# Engineering a minibinder against a DUF2493 domain

The target is a DUF2493 domain-containing protein from Cyanophyceae.

Target sequence: MLKVIVAGSRSFSDFGLLSERLDFYLQHHQAVEIVSGTARGADRLGERYASQRGLSVARFPADWSRFGRSAGYRRNEVMAGYASHAVIFWDGVSSGTAHMVRLAQQHGLVVRVVRF

Starting minibinder: HPMTRDDIEDLFEEAADIAYGILEDPSLSRAEREEYDRAFRRVEARAKRFIEEEGEPADPQLAKLWRALVRSIRELRRIIAQ

Backbone model:
């Protein structure tokens, strides 16, 4: 089971680009689970991609009410420890997206960054 | 329109993004800090507009989430001001 984080900047809305890149990167893998932080944007588009292709989704919502502003970081770290791959759609400026890339690299994930 | 969970979570994600940019990078230029300050002010303005238009959410879980956001914004404002 290939466990793939799909994440990115909240401004990302291009489902076509996301679908094309994921189809390309995943084309030779037989079993794929999409790993989602459930945020609006790339996270939710990744869930939509999974739904359309009959793939499983592992959801990691941030617990904002419990952990406040650190909840996103905690969620990203749990995701990076769970997954094996990451495809990340980055606008070049979002610090939270940049953090997700660094965590994935630090955890030894196979990382693809799609600048948009 | 009514404030949704997604609206509150978007503000949380944005506030966390700003906090990370400021607190985790000691080499920020003055221009970069000013950009984060402007982004933070936009977050505050959006939060204030929700309160002015709707008040605190009636749903208990949403209200708890909203209060956590307000606390987080207040804490970050103090950090930025110092």
């Amino acid at each position: 089971m290939l466990k793939v984080i799909v994440a990115g900047s909240r401004s990302f809305s291009d489902f076509g680009l996301l679908s094309e890149r994921l189809d390309f990167y995943l084309q030779h893998h037989q079993a794929v689970e999409i790993v989602s932080g459930t945020a609006r944007g790339a996270d939710r588009l990744g869930e939509r991609y999974a739904s359309q292709r009959g793939l499983s989704v592992a959801r990691f919502p941030a617990d904002w009410s419990r952990f406040g502003r650190s909840a996103g970081y905690r969620r990203n770290e749990v995701m990076a420890g769970y997954a094996s791959h990451a495809v990340i759609f980055w606008d070049g400026v979002s610090s939270g997206t940049a953090h997700m890339v660094r965590l994935a690299q630090q955890h030894g994930l196979v990382v693809r960054v799609v600048r948009f | 329109h009514p404030m949704t969970r997604d609206d509150i979570e978007d503000l949380f994600e944005e506030a966390a993004d700003i906090a990370y940019g400021i607190l985790e990078d000691p080499s920020l230029s003055r221009a970069e800090r000013e950009e984060y300050d402007r982004a933070f002010r936009r977050v505050e303005a959006r939060a204030k507009r929700f309160i002015e238009e709707e008040g605190e959410p009636a749903d208990p879980q949403l209200a708890k989430l909203w209060r956590a956001l307000v606390r987080s914004i207040r804490e970050l404002r103090r950090i930025i001001a110092q």

All structures and binding outcomes here are predictions, with no experimental measurements behind them.

## Around target Trp64 and Ser65

Round 1 tests F12W in the binder's first helix, and predicted binding is probably indistinguishable from that of the starting design. Binder Phe12 rests against target Trp64 and Gly68; tryptophan keeps both contacts and also reaches Arg69. Elsewhere, binder Asp10 gains a salt bridge to target Arg10, while binder Asp6 loses one to target Arg40. Such gains and losses may cancel, and the starting design remains the current lead.

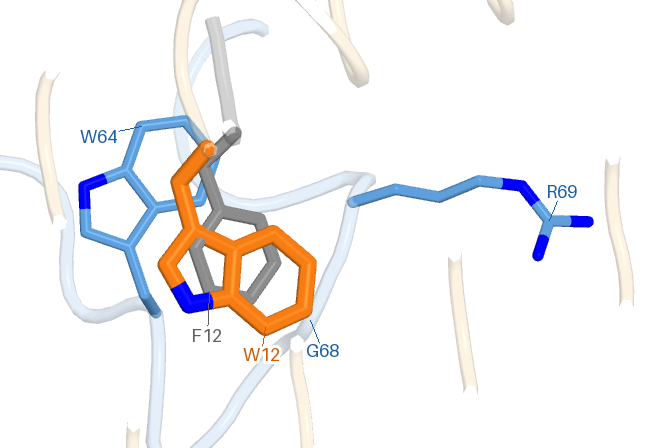
Binder mutation F12W, with the old side chain in gray, the new one in orange, and target Trp64, Gly68 and Arg69 in blue. These views use one predicted model apiece and draw its polar contacts as dashes; only those that persist from model to model count as bonds in the text.

In round 2, evaluating A68Y in helix 3 suggests poorer binding to the target. Binder Ala68 lies against target Ser65, and tyrosine keeps that contact while adding a hydrogen bond to the serine's backbone. The contacts alone do not explain the decline, although a large ring may be hard to accommodate where a methyl group sat. Ala68 is retained.

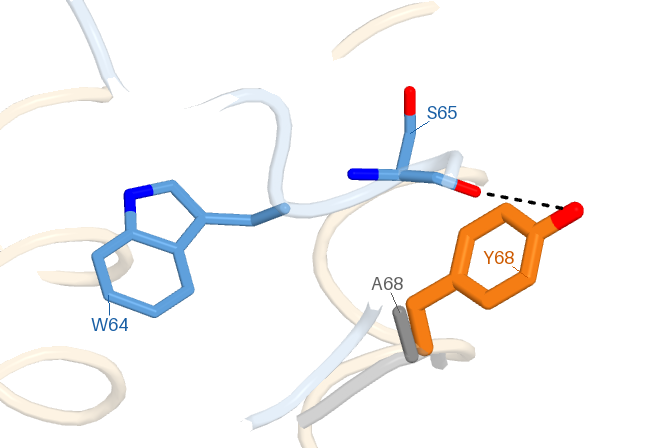
A68Y beside target Trp64 and Ser65.

For round 3, our calculations indicate that F12Y disfavors complex formation. The ring still meets target Trp64 and Gly68, and its new hydroxyl bonds to the Trp64 backbone. A polar group must shed water to enter an interface, and this bond may not repay that cost. The mutation is dropped.

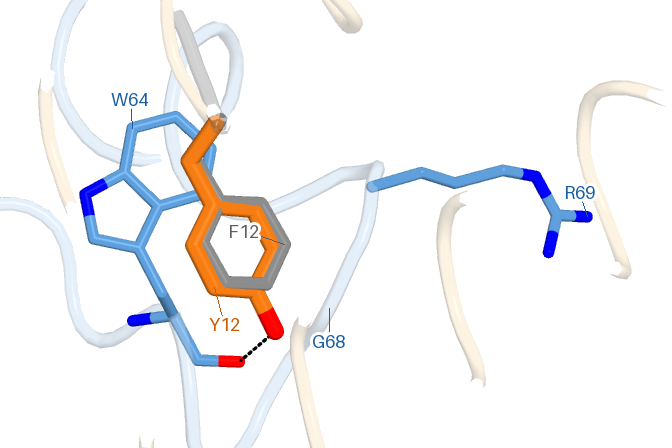
F12Y with target Trp64, Gly68 and Arg69.

Round 4 introduces F12D, which is predicted to bind far more loosely than the current lead. No reliable bound arrangement emerges, so there are no new contacts to inspect. A reasonable inference is that a short, charged carboxylate cannot replace the nonpolar surface that phenylalanine presents to target Trp64 and Gly68. Phe12 stays in the current lead.

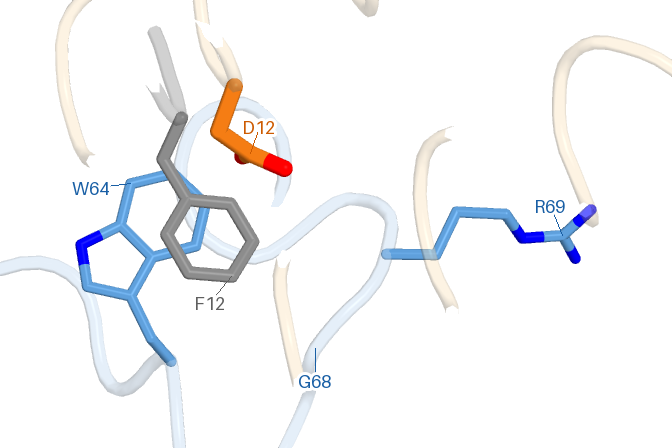
F12D shown with target Trp64, Gly68 and Arg69.

In round 5, modelling L65R in helix 3 suggests much poorer binding. Binder Leu65 also leans on target Trp64, and with arginine there the binder can no longer be placed with confidence. The likely difficulty is the exchange of a hydrophobic contact for a positive charge, at a target site already rich in arginine. Leucine is kept.

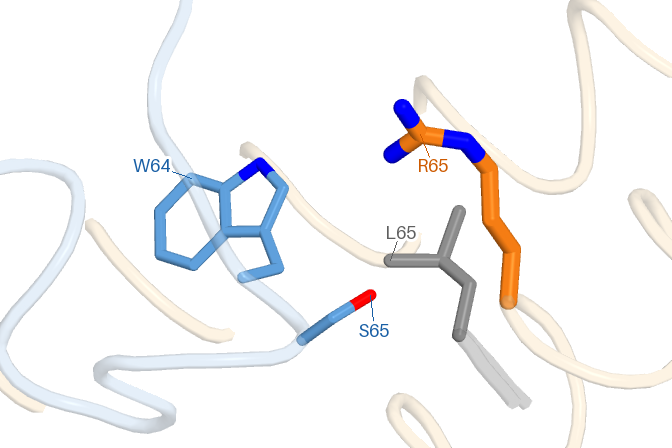
L65R shown with target Trp64 and Ser65.

## Facing target Arg10, Arg75 and Ser95

For round 6, the calculations indicate that E13Y in helix 1 favors complex formation. Binder Glu13 touches target Arg10 and Trp64 and forms a salt bridge with Arg75. Tyrosine preserves the first two contacts, adds target Ala39 and meets Arg75 through a hydrogen bond. Its ring plausibly fills the space more completely while still offering the arginine a polar partner.

Neighboring contacts shift as well: binder Asp10 pairs with target Arg10, and binder Phe12 and Ala15 reach target Arg69, whereas binder Asp6 and Asp7 lose their salt bridges to target Arg40. The E13Y design becomes the current lead.

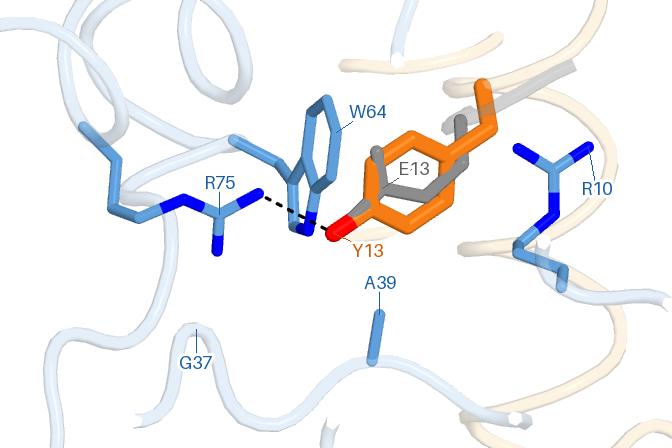
E13Y among target Arg10, Gly37, Ala39, Trp64 and Arg75.

Round 7 makes Y13F, and the modelled complex is probably looser than that of the current lead. Phenylalanine still fits against target Arg10, Ala39 and Trp64, but the hydrogen bond to Arg75 is gone. Because the two side chains differ only by a hydroxyl, the comparison suggests that this bond contributes something beyond the packing of the ring. Tyr13 is retained.

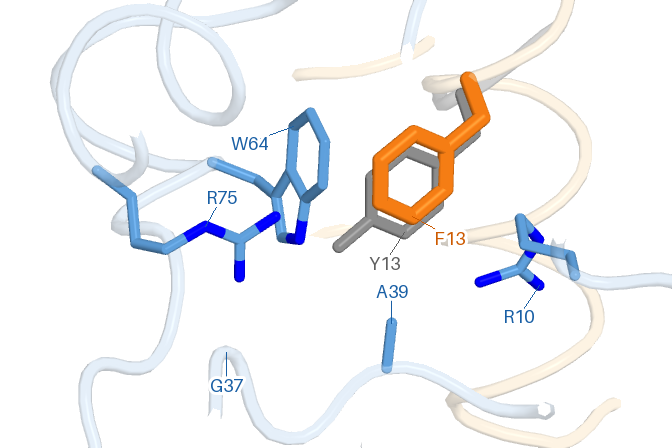
Y13F among target Arg10, Gly37, Ala39, Trp64 and Arg75.

In round 8, evaluating Y36T in helix 2 points to poorer predicted binding. Binder Tyr36 only grazes target Ser95 in the current lead, and threonine makes no lasting contact with the target. So faint a contact hardly explains the result. Threonine's branched side chain is less suited to a helix, and the ring may also support the binder's own fold. Tyr36 stays.

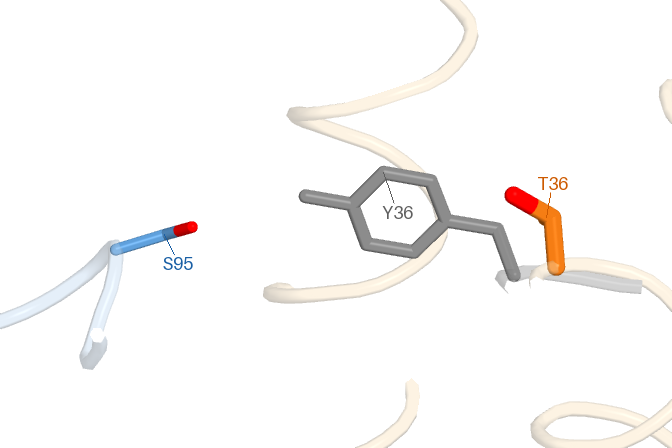
Y36T near target Ser95.

## The end of helix 1 and its adjoining loop

For round 9, our calculations indicate that L28P is neutral toward complex formation. Neither leucine nor proline at this binder loop position holds a contact with the target. Proline restricts the backbone, which a loop often tolerates more easily than a helix does. The mutation is not carried forward.

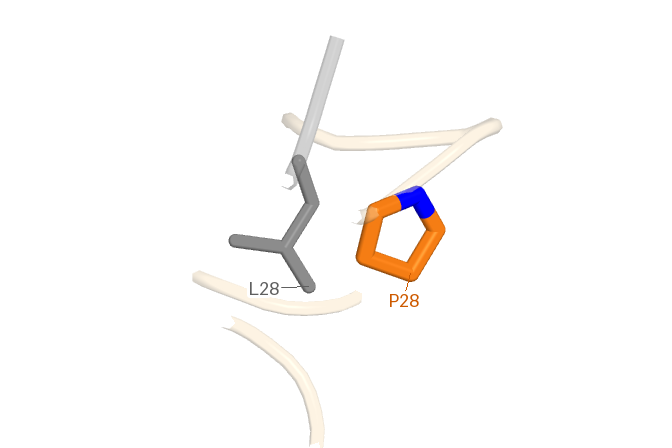
L28P in the binder, with no target residue near enough to draw.

Round 10 tests E24G, whose predicted binding is probably no different from that of the current lead. Binder position 24 has no persistent target partner before or after the mutation. Glycine tends to destabilize helices, but it may cost little at the very end of helix 1. The current lead keeps Glu24.

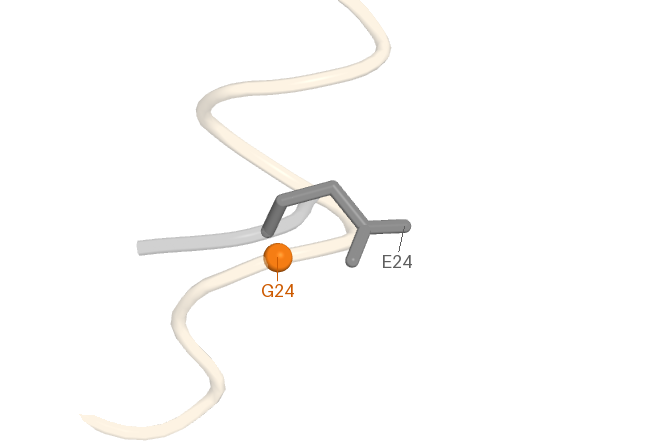
E24G, with no target residue close enough to appear.

In round 11, modelling D25N suggests unchanged binding. The mutation removes a negative charge from the binder's loop while roughly preserving side-chain shape. Neither residue engages the target, which probably explains why the charge matters so little. Asp25 remains.

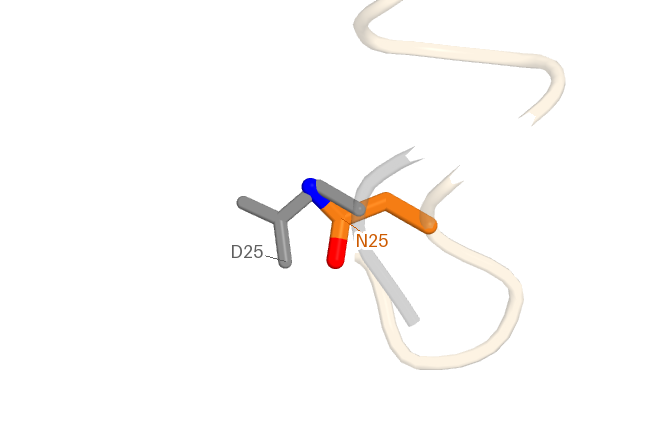
D25N, with no target residue within drawing range.

## Between target Trp64, Arg69 and Tyr73

For round 12, the calculations indicate that F12L favors complex formation. In the current lead, binder Phe12 spans target Trp64, Gly68 and Arg69, whereas leucine touches only Trp64. Binder Ala68 now settles against target Trp64, and binder Glu75 against target Arg69. In exchange, binder Ala15 leaves Arg69, and binder Asp17 and Ser72 lose hydrogen bonds to the target backbone at Gly96 and Arg69, respectively.

One interpretation is that a smaller hydrophobic side chain lets helix 3 fit more closely. This is consistent with the other variants at position 12: the bulk of tryptophan brings no predicted gain, and the polar ends of tyrosine and aspartate bring losses, although those three were tested without Tyr13. F12L joins E13Y in the current lead.

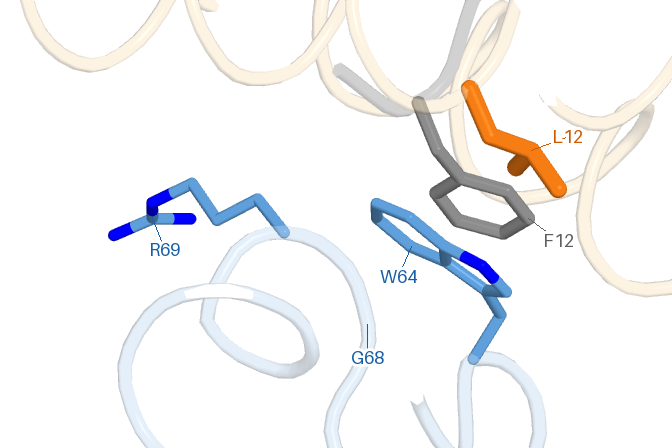
F12L with target Trp64, Gly68 and Arg69.

Round 13 repeats E24G on this new background, and predicted binding is probably indistinguishable from that of the current lead. Binder Glu24 now brushes target Tyr73, a contact that glycine gives up. Binder Arg5 also comes close to the like-charged target Arg44. Neither change appears to matter much, and the mutation is set aside.

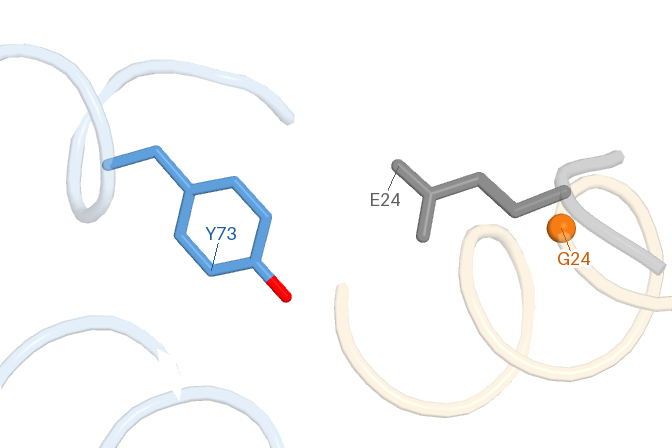
E24G near target Tyr73.

In round 14, evaluating E75Q in helix 3 suggests poorer binding in the modelled complex. Binder Glu75 both lies along target Arg69 and forms a salt bridge with it. Glutamine is almost the same size but uncharged, and it scarcely meets the arginine. The charge therefore seems to be what holds these side chains together, and Glu75 is kept.

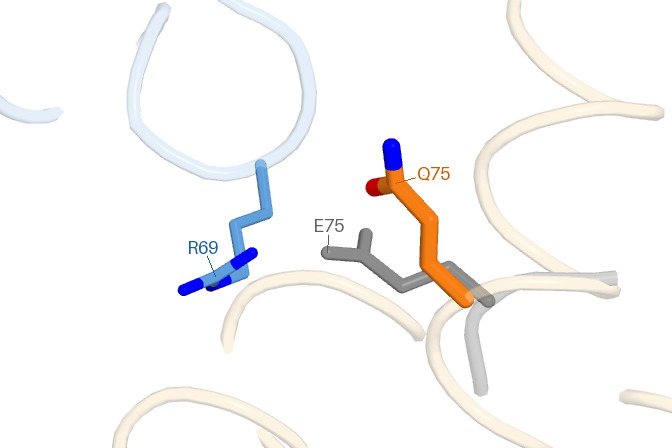
E75Q opposite target Arg69.

## The helical framework and the edge at target Ser65

For round 15, our calculations indicate that I80V is neutral toward complex formation. Binder position 80, near the end of helix 3, makes no sustained target contact with either side chain. Shortening it by one carbon apparently leaves the interface undisturbed. Ile80 stays.

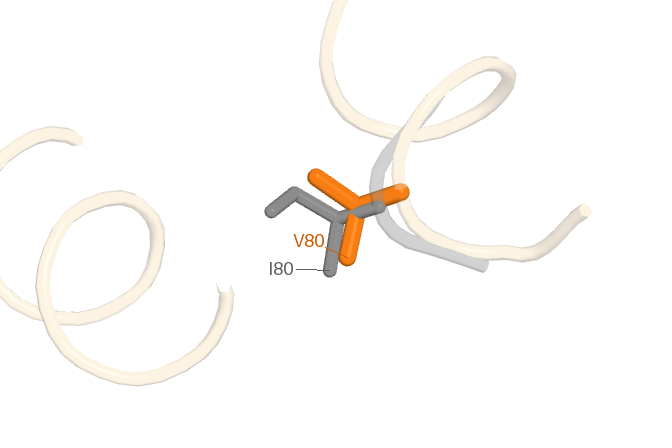
I80V, with no target residue near enough to show.

Round 16 returns to D25N, now alongside Leu12, and computed binding probably matches that of the current lead. As before, neither aspartate nor asparagine in this binder loop finds a stable partner on the target. The mutation is not adopted.

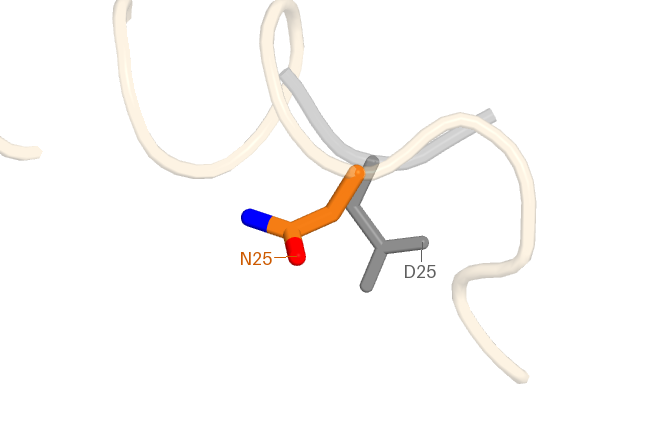
D25N in the binder, with no target residue close enough to draw.

In round 17, modelling F50L in helix 2 suggests unchanged binding. Neither side chain at binder position 50 maintains contact with the target. The same chemical exchange improves the prediction at position 12, which illustrates how much a mutation's effect depends on its surroundings. Phe50 is retained.

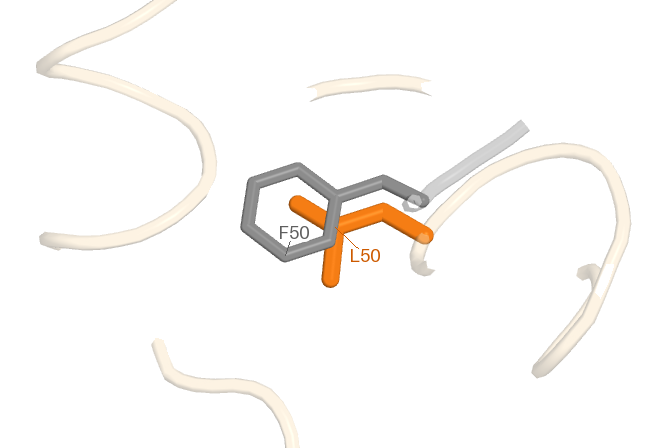
F50L, with no target residue in drawing range.

For round 18, the calculations indicate that K64R in helix 3 neither favors nor disfavors the complex. Binder Lys64 makes only glancing contact with target Ser65, and arginine does the same. With the positive charge preserved and no new interaction formed, there seems little to distinguish them. Lysine remains.

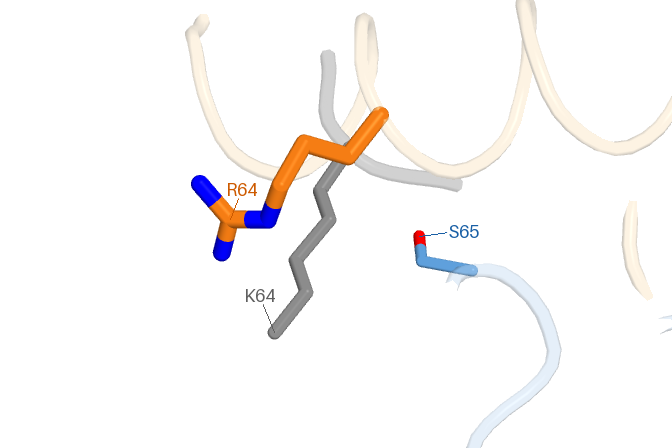
Binder mutation K64R beside target Ser65.

## Opposite target Arg40 and Arg44

Round 19 places D6Y early in helix 1, and predicted binding is probably level with that of the current lead. Binder Asp6 rests on target Arg40 and forms a salt bridge with Arg44. Tyrosine trades that bridge for broader packing across target Ala39, Arg40 and Arg44. Meanwhile, binder Arg5 gains a hydrogen bond to the backbone of target Thr38, but binder Glu9 loses both its hydrogen bond and its packing with target Trp64. These changes may offset one another, and Asp6 is kept.

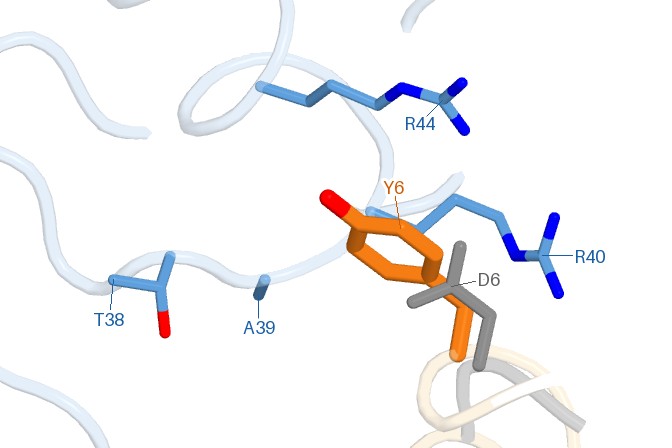
D6Y with target Thr38, Ala39, Arg40 and Arg44.

## The interface as a whole

The best design carries F12L and E13Y, and it is predicted to bind far better than the starting minibinder.

Final sequence: HPMTRDDIEDLLYEAADIAYGILEDPSLSRAEREEYDRAFRRVEARAKRFIEEEGEPADPQLAKLWRALVRSIRELRRIIAQ

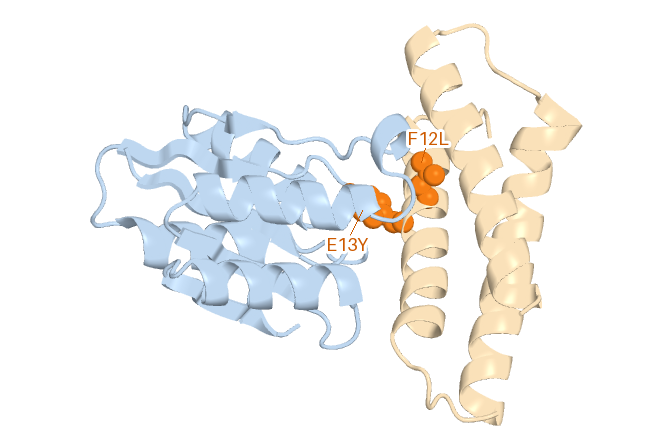
The whole final complex, with the target in pale blue, the binder in pale orange, and the side chains introduced by F12L and E13Y as orange spheres.

The predictions favor a binder that surrounds target Trp64 with nonpolar side chains of modest size: leucine at binder positions 12 and 65, and alanine at 68. At position 13 they favor tyrosine, whose ring meets target Arg10, Ala39 and Trp64 while its hydroxyl bonds to Arg75.

Around this center, acidic binder residues answer the target's arginines. Glu75 pairs with target Arg69 and appears to need its charge. Binder Asp7 and Asp10 pair with target Arg40, and binder Asp17 with target Arg10, although no mutation tests these three directly. Binder Asp6 pairs with target Arg44 but can give way to tyrosine without a predicted penalty.

The predictions argue against a hydroxyl or negative charge at binder position 12, arginine at 65, tyrosine at 68 and threonine in place of Tyr36. Mutations at binder positions 24, 25, 28, 50, 64 and 80, which meet the target lightly or not at all, offer no expected gain.